Nanobody mutations at a helical site on NasT

This site poses a problem of mixed chemistry: its helices and adjoining loops place nonpolar side chains next to acidic ones, so a binder must cover greasy surface without burying charges that lack a partner. The target is the response regulator NasT from Jannaschia seohaensis, possibly a single domain of it. All structures, and all gains, losses and ties described here, come from calculation rather than experiment.

Target sequence: MDDTDQFRGSGGGGRALRVLIVEDDALIAMDAELMLLDAGQHVVGIAAEEDEAVRMALIHRPDVILLDLRLAKGGCGRRVAERLAGEVDVSIIFASGNLTPVMRERLAALSPAGMLGKPYGPDQLIGAIHELA

Starting nanobody sequence: QVQLVESGGGLVQAGGSLRLSCAASESISNFNLIGWFRQAPGPEREFVATIVIDIGKTYYRNSVKGRFTISRDNAKNTVYLQMNNMKPEDTAVYYCAARNGPSVANPEYYDYWGQGTQVTVSS

In silico complex, binder last:
Amino acid sequence: MDDTDQFRGSGGGGRALRVLIVEDDALIAMDAELMLLDAGQHVVGIAAEEDEAVRMALIHRPDVILLDLRLAKGGCGRRVAERLAGEVDVSIIFASGNLTPVMRERLAALSPAGMLGKPYGPDQLIGAIHELA
Amino acid sequence: QVQLVESGGGLVQAGGSLRLSCAASESISNFNLIGWFRQAPGPEREFVATIVIDIGKTYYRNSVKGRFTISRDNAKNTVYLQMNNMKPEDTAVYYCAARNGPSVANPEYYDYWGQGTQVTVSS
Repeated sequence: MDDTDQFRGSGGGGRALRVLIVEDDALIAMDAELMLLDAGQHVVGIAAEEDEAVRMALIHRPDVILLDLRLAKGGCGRRVAERLAGEVDVSIIFASGNLTPVMRERLAALSPAGMLGKPYGPDQLIGAIHELA
Repeated sequence: QVQLVESGGGLVQAGGSLRLSCAASESISNFNLIGWFRQAPGPEREFVATIVIDIGKTYYRNSVKGRFTISRDNAKNTVYLQMNNMKPEDTAVYYCAARNGPSVANPEYYDYWGQGTQVTVSS
């Protein structure tokens, strides 16, 4: 496993993950998009609403969804995860500004690949992405 | 119809400076984002810089941070790209683009494009 990292060139060329961003705050979404681009990842789309997020996930079939819990028009990231369960093979990283121990326990029932407290920076986001690889 | 017209391209020596202008045919306040992309020989347009028009927040590709500055003048309906300390790898056709949505870096999400202006950096 780790031997392949030693033989990778320093100039990049690793496989990019395909990421769907689900976030209703446009500035947070833009920040996340740039963090992912700078790390060599591919952003397949940005959704702000629950129905849009589900539709985009089915169309684009991303490797990862960066999924905010509160979405536009009363949408909910937990419902997005529940609606996609069994429909696509995707890893979900939840993002929340209210990531209390109680909330972490509730989200754990959905078997997410990770959870990020907002505000997050590049190290936290890219670290969570790298744990999936 | 929205029109974007780039100007200010040309030949510059390495280490030199150029300022590009993107004049819009309507108020730039009608757009969420206006930004710059570039295309060197090869298939893809590369994100360079974008400004969020209403609040002035800016985004830059890492390779140009600290050298390029994007700015806006709402009264003139113009967005500028000040390019300092230019390098031969900055040689490209530079395109202005505008959009009403949240994507910063992906050219597929920009709705309006200018015709492009050539920038050439000689070593």

Residues are numbered sequentially along each chain, not by an antibody scheme. In the starting model, the binder's CDR2 lies against target L27, M30, D31 and L34, while its CDR3 meets A26, M30, E33 and the loop from V44 to I46. Every mutation is in the binder, and each candidate is made from and compared with the running best, initially the starting design.

Y59P, in CDR2, greatly underperforms in silico. The tyrosine covers target M30, D31 and L34 and hydrogen-bonds to D31, whereas the proline variant yields no reliable binding pose. Proline removes both the aromatic ring and a backbone NH, and may distort the strand as well.

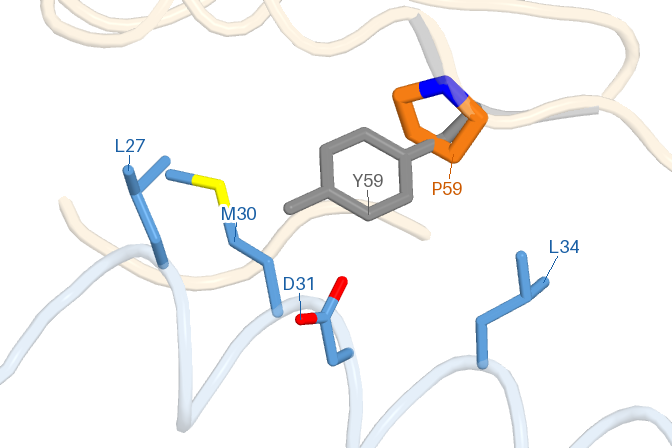
Y59P laid onto the earlier design's pose near target L27, M30, D31 and L34, with the old side chain gray, the new one orange and target residues blue. Throughout, dashed lines are the polar contacts of just the one model drawn; the text counts only contacts that most of the models share.

N106Y, in CDR3, is strongly disfavored by the calculation. The asparagine only grazes target E33 and V43, and with tyrosine the nanobody cannot be placed with confidence. A lightly engaged position may still lack room for a large ring.

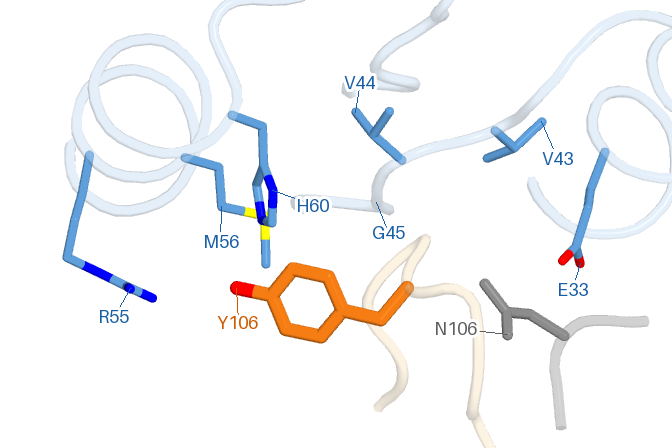
N106Y overlaid on the earlier design's pose, with target E33, V43, V44 and G45 among the residues drawn.

With P102E/S103F/V104A in CDR3, predicted binding is sharply reduced. Originally, P102 rests against target A26 and I46, S103 hydrogen-bonds to E33, and V104 touches M30 while its backbone bonds to E33. No dependable pose remains. Added charge, added bulk and lost nonpolar surface could each contribute.

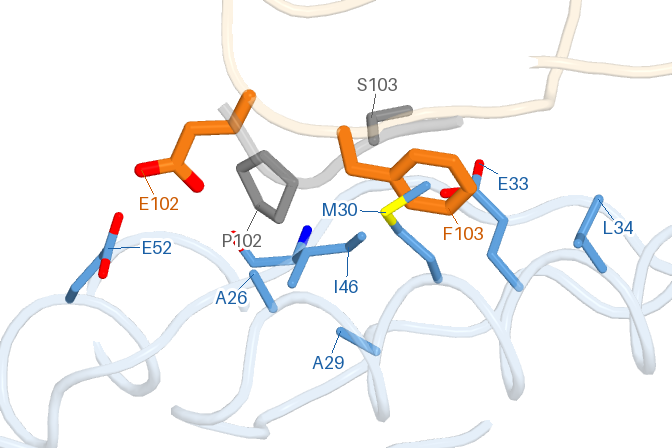
P102E and S103F beside target A26, M30, E33 and I46.

S103F alone is predicted to destabilize the complex severely, again leaving the pose uncertain. Phenylalanine cannot replace the serine's hydrogen bond to target E33 and probably crowds the loop. This mutation could account for the preceding result, though that does not show the other two to be harmless.

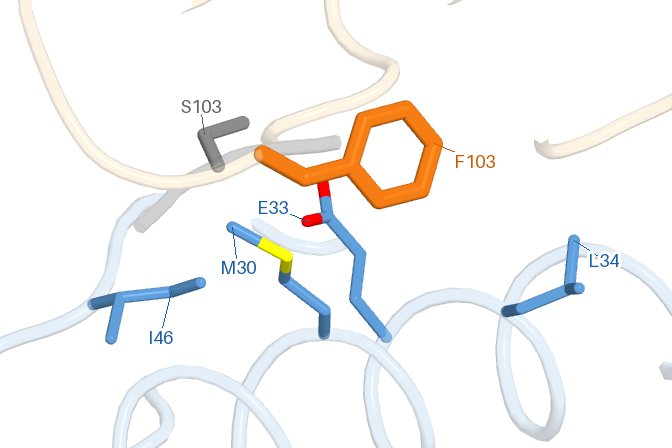
S103F near target M30, E33, L34 and I46.

V104I outperforms the starting design in silico. Isoleucine keeps the backbone hydrogen bond to target E33 and extends the side-chain contact from M30 to E33 and L34. Its extra carbon plausibly fills more of the space along the helix. This candidate becomes the running best.

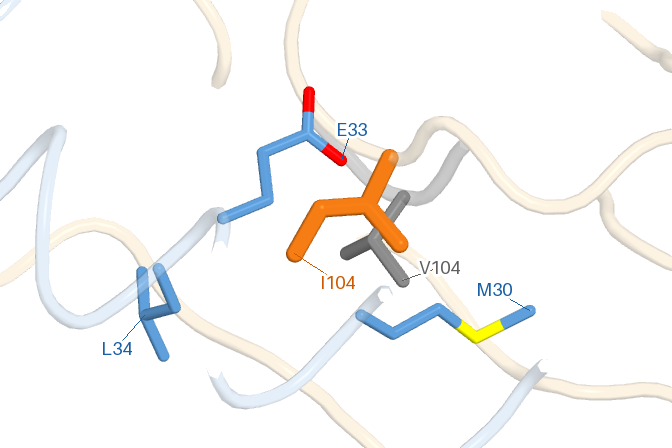
V104I against target M30, E33 and L34.

Predicted binding is greatly reduced by I104R. The isoleucine's contacts with target M30, E33 and L34 give way to an unresolved pose. Although E33 offers an opposite charge, a long, charged side chain seems ill suited to the nonpolar surface of M30 and L34.

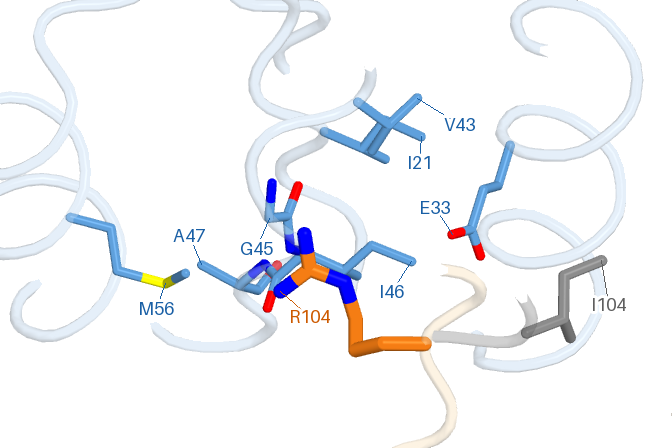
I104R laid onto the earlier design's pose, with target E33, V43, G45 and I46 among the residues drawn.

The calculation heavily disfavors Y59R, and no credible pose emerges. Arginine could in principle pair with target D31, as the tyrosine hydroxyl does, but it is probably a poor substitute for the ring over M30 and L34.

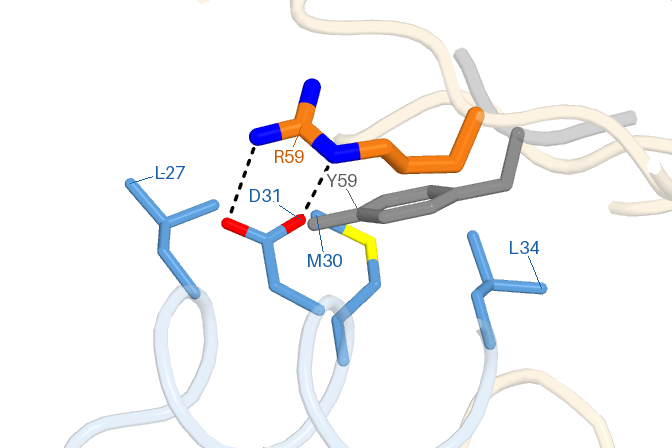
Y59R near target L27, M30, D31 and L34.

Y59W leaves predicted binding essentially unchanged. Tryptophan retains contact with target M30 and L34 and the hydrogen bond to D31, and also reaches L27. Elsewhere, framework F47 gains contact with L34, and framework R61 meets L37 and forms a salt bridge with D38. However, the binder's K57 loses its salt bridge to D31, P102 leaves A26, and I104 loses side-chain contact with E33. These shifts appear to cancel, and the running best keeps tyrosine.

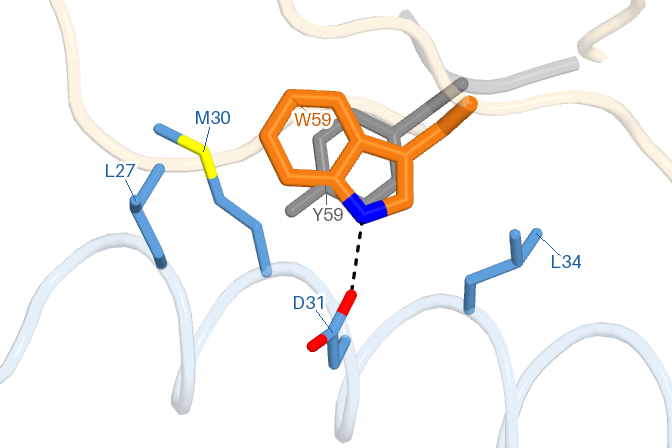
Y59W beside target L27, M30, D31 and L34.

I55Q, in CDR2, underperforms in silico. Both residues touch target L27, and framework N62 gains a contact with D38, so no lost contact explains the decline. A polar amide is presumably a poorer neighbor for leucine than isoleucine is.

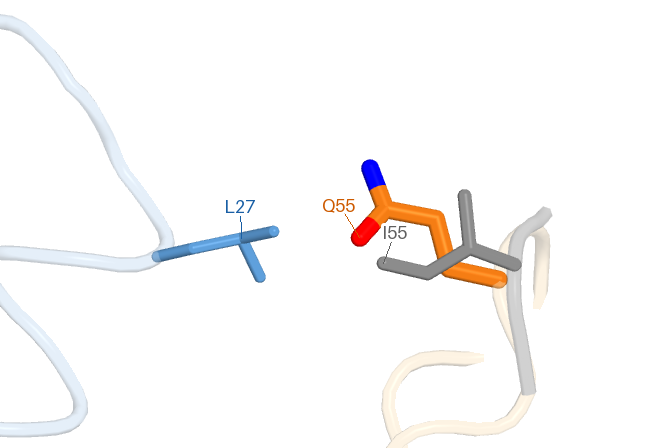
I55Q next to target L27.

I104L is predicted to destabilize the complex markedly. Where isoleucine meets target M30, E33 and L34, its isomer gives no trustworthy pose. Hydrophobicity alone is therefore insufficient. Valine and isoleucine both branch at the beta carbon, which may suit the local space or hold the backbone ready to bond with E33.

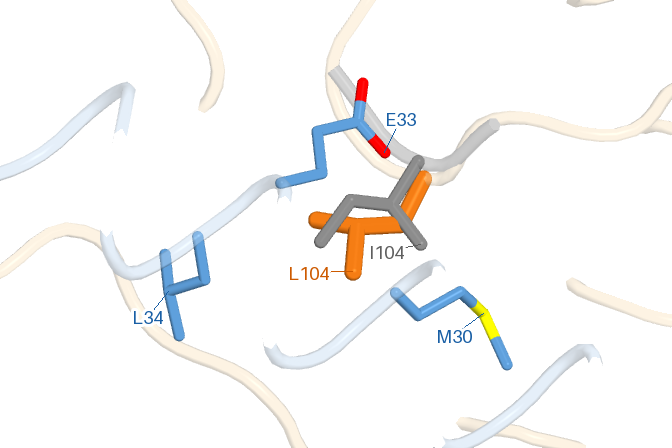
I104L near target M30, E33 and L34.

P102I is favored by the calculation. Isoleucine preserves the proline's contacts with target A26 and I46 and adds M30, which suggests fuller coverage of this nonpolar patch. Binder N62 gains contact with D38, while the K57 salt bridge to D31 and the I104 contact with L34 disappear. The running best now carries P102I/V104I.

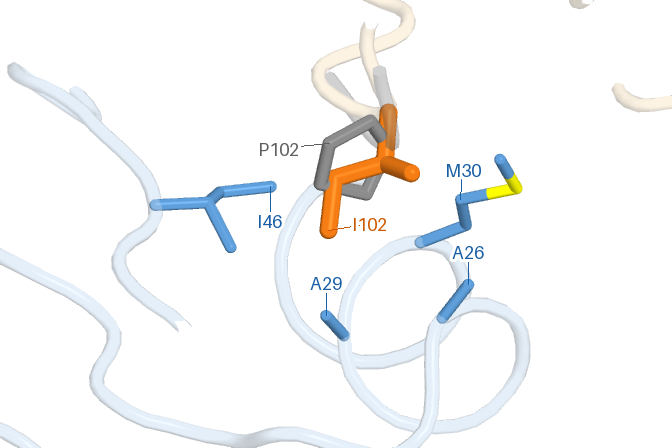
P102I among target A26, A29, M30 and I46.

With R99Q/S103T/I104V, all in CDR3, predicted binding is greatly improved. Neither arginine nor glutamine at 99 makes a persistent target contact. S103 hydrogen-bonds to target E33 and touches I46, whereas T103 only brushes E33, G45 and I46. The restored V104 keeps M30 and the backbone bond to E33, trading side-chain contact with E33 for L34. The K57 salt bridge to D31 returns, but binder L33 loses its close contact with M30, N62 a backbone hydrogen bond to D38, and A105 its packing against E33. These contacts do not explain so large a gain, and no single mutation can be credited. The running best becomes R99Q/P102I/S103T, with valine again at 104.

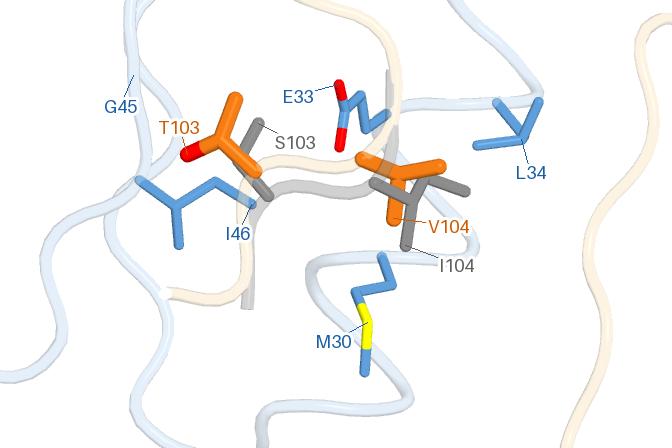
I104V and S103T near target M30, E33, L34, G45 and I46.

V104K is strongly disfavored by the calculation. Valine sits against target M30 and L34 with its backbone bonded to E33, while lysine leaves the binding mode undetermined. As with arginine, the nearby acid does not seem to compensate for losing a compact, beta-branched side chain.

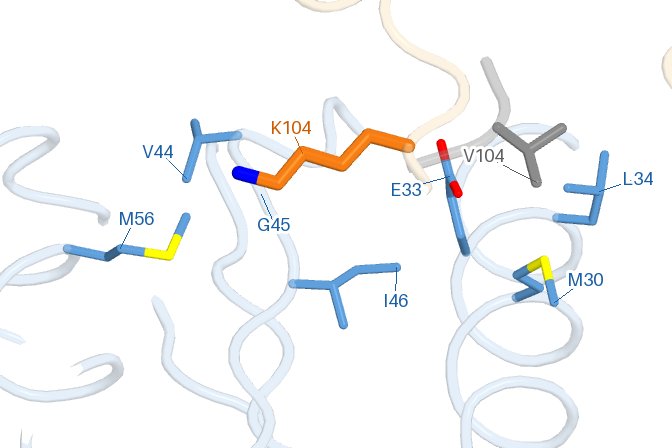
V104K overlaid on the earlier design's pose, with target M30, E33 and L34 among the residues drawn.

Y59F performs about as well as the running best in silico. Phenylalanine still covers target M30, D31 and L34 but cannot hydrogen-bond to D31. The ring thus appears to matter more than the hydroxyl. Tyrosine is retained.

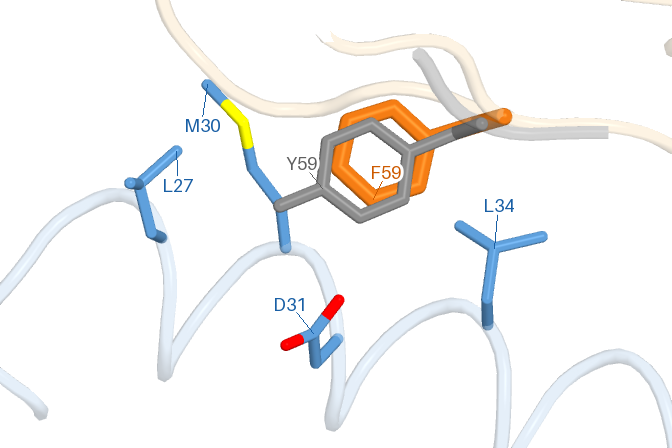
Y59F against target L27, M30, D31 and L34.

For K57R, in CDR2, predicted binding is about unchanged. Arginine forms a salt bridge with target D31 just as lysine does, so either positive side chain seems adequate. Lysine stays.

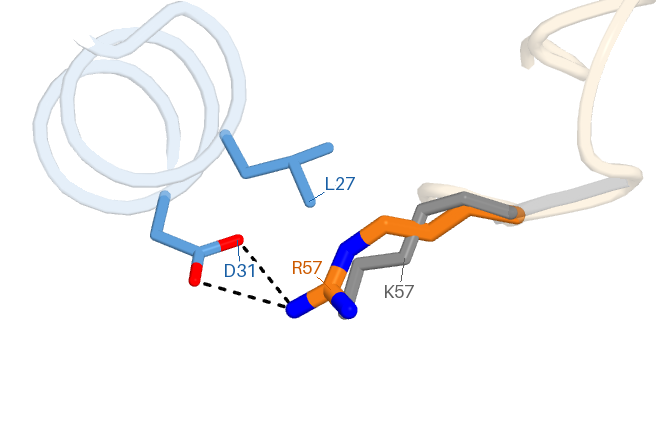
K57R beside target L27 and D31.

Y59A underperforms by a wide margin in silico. Alanine touches only target L34, giving up M30 and D31. Although binder K57 gains contact with L27, I102 loses M30 and V104 loses L34, which suggests that the ring also helps seat CDR3 against the helix.

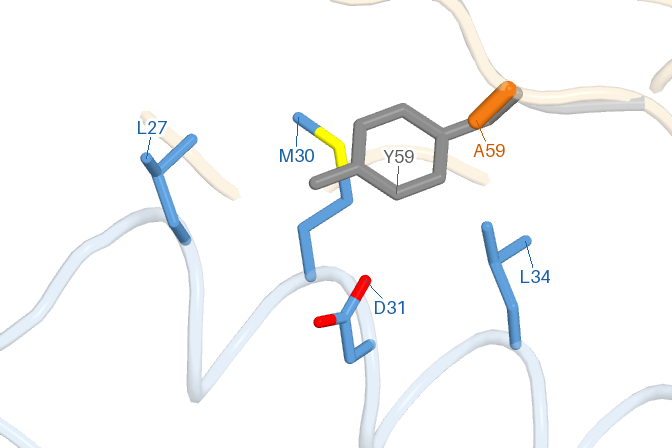
Y59A near target L27, M30, D31 and L34.

L33F/Y59V/T103N is predicted to destabilize the complex substantially. In CDR1, F33 makes fuller contact with target M30 than the leucine does. V59 keeps M30 and L34 but loses D31, and N103 settles against I46 where threonine made only glancing contacts. Binder K57 gains L27, and A105 and the N106 backbone engage E33, but I102 again loses M30 and V104 loses L34. The resemblance to Y59A points to the missing ring, although the three mutations cannot be separated.

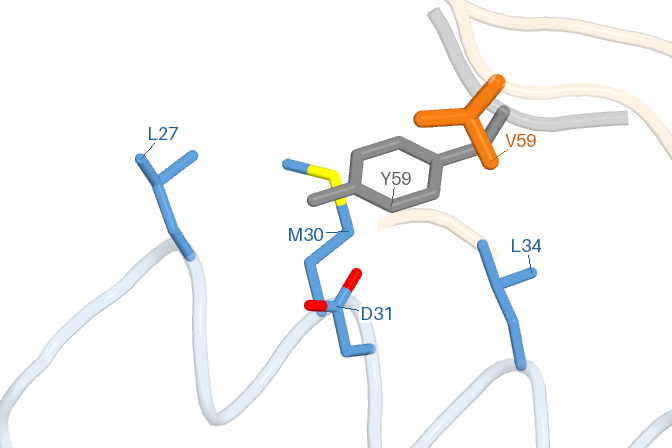
Y59V beside target L27, M30, D31 and L34.

Y59I is disfavored by the calculation, though less severely than alanine. Isoleucine maintains contact with target M30 and L34 but loses both the contact and the hydrogen bond with D31, while binder K57 gains L27. Since phenylalanine also lacks that bond at no evident cost, the likelier deficit is the reach and flat face of an aromatic ring.

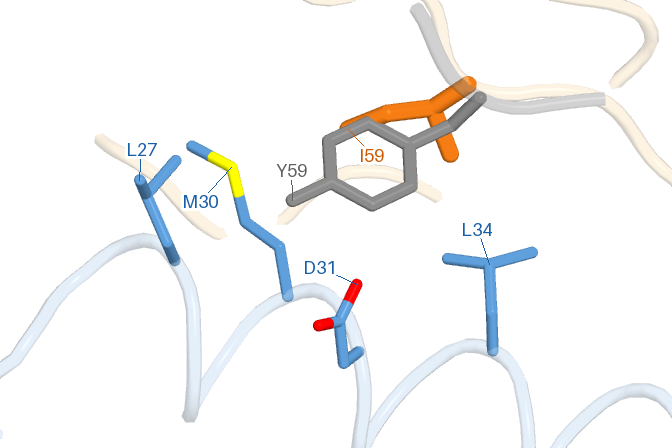
Y59I against target L27, M30, D31 and L34.

The best design overall is R99Q/P102I/S103T, which greatly outperforms the starting nanobody in silico and has a confidently predicted interface.

Final sequence: QVQLVESGGGLVQAGGSLRLSCAASESISNFNLIGWFRQAPGPEREFVATIVIDIGKTYYRNSVKGRFTISRDNAKNTVYLQMNNMKPEDTAVYYCAAQNGITVANPEYYDYWGQGTQVTVSS

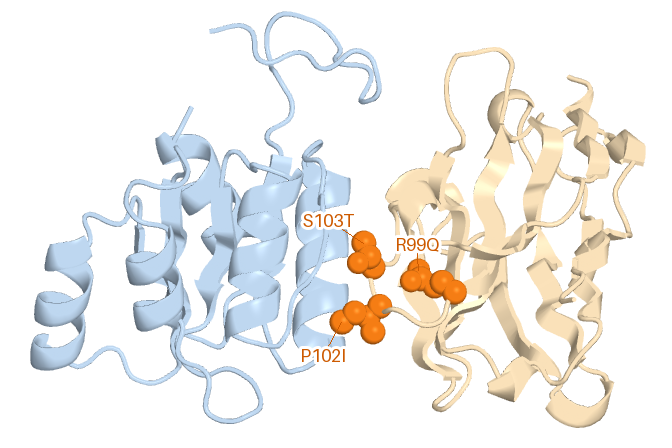
The final complex, with the target pale blue, the binder pale orange and the side chains that differ from the start as orange spheres.

The predictions favor a binder that covers the target's nonpolar helix face around M30 and L34 with closely fitting side chains. Binder position 59 calls for an aromatic ring, with tyrosine, phenylalanine and tryptophan comparable. Position 104 calls for beta-branched valine or isoleucine. Isoleucine is preferred to proline at 102, against target A26, M30 and I46, and to glutamine at 55, against L27. In the final model, binder V52 and F47 extend this coverage to M30 and to L34 and L37 respectively, though neither was varied.

Polar contacts border this patch. Binder lysine or arginine at 57 pairs with target D31, framework K65 pairs with D38, and the backbone of V104 and A105 hydrogen-bonds to E33. Binder N106 and Y109 bond to the target backbone at V43 and V44. A small hydroxyl-bearing residue appears to suit 103, although T103 and Q99 are supported only in combination with the return to V104. The calculations argue against the non-aromatic residues tried at 59, against leucine or a positive charge at 104, and against large rings at 103 and 106.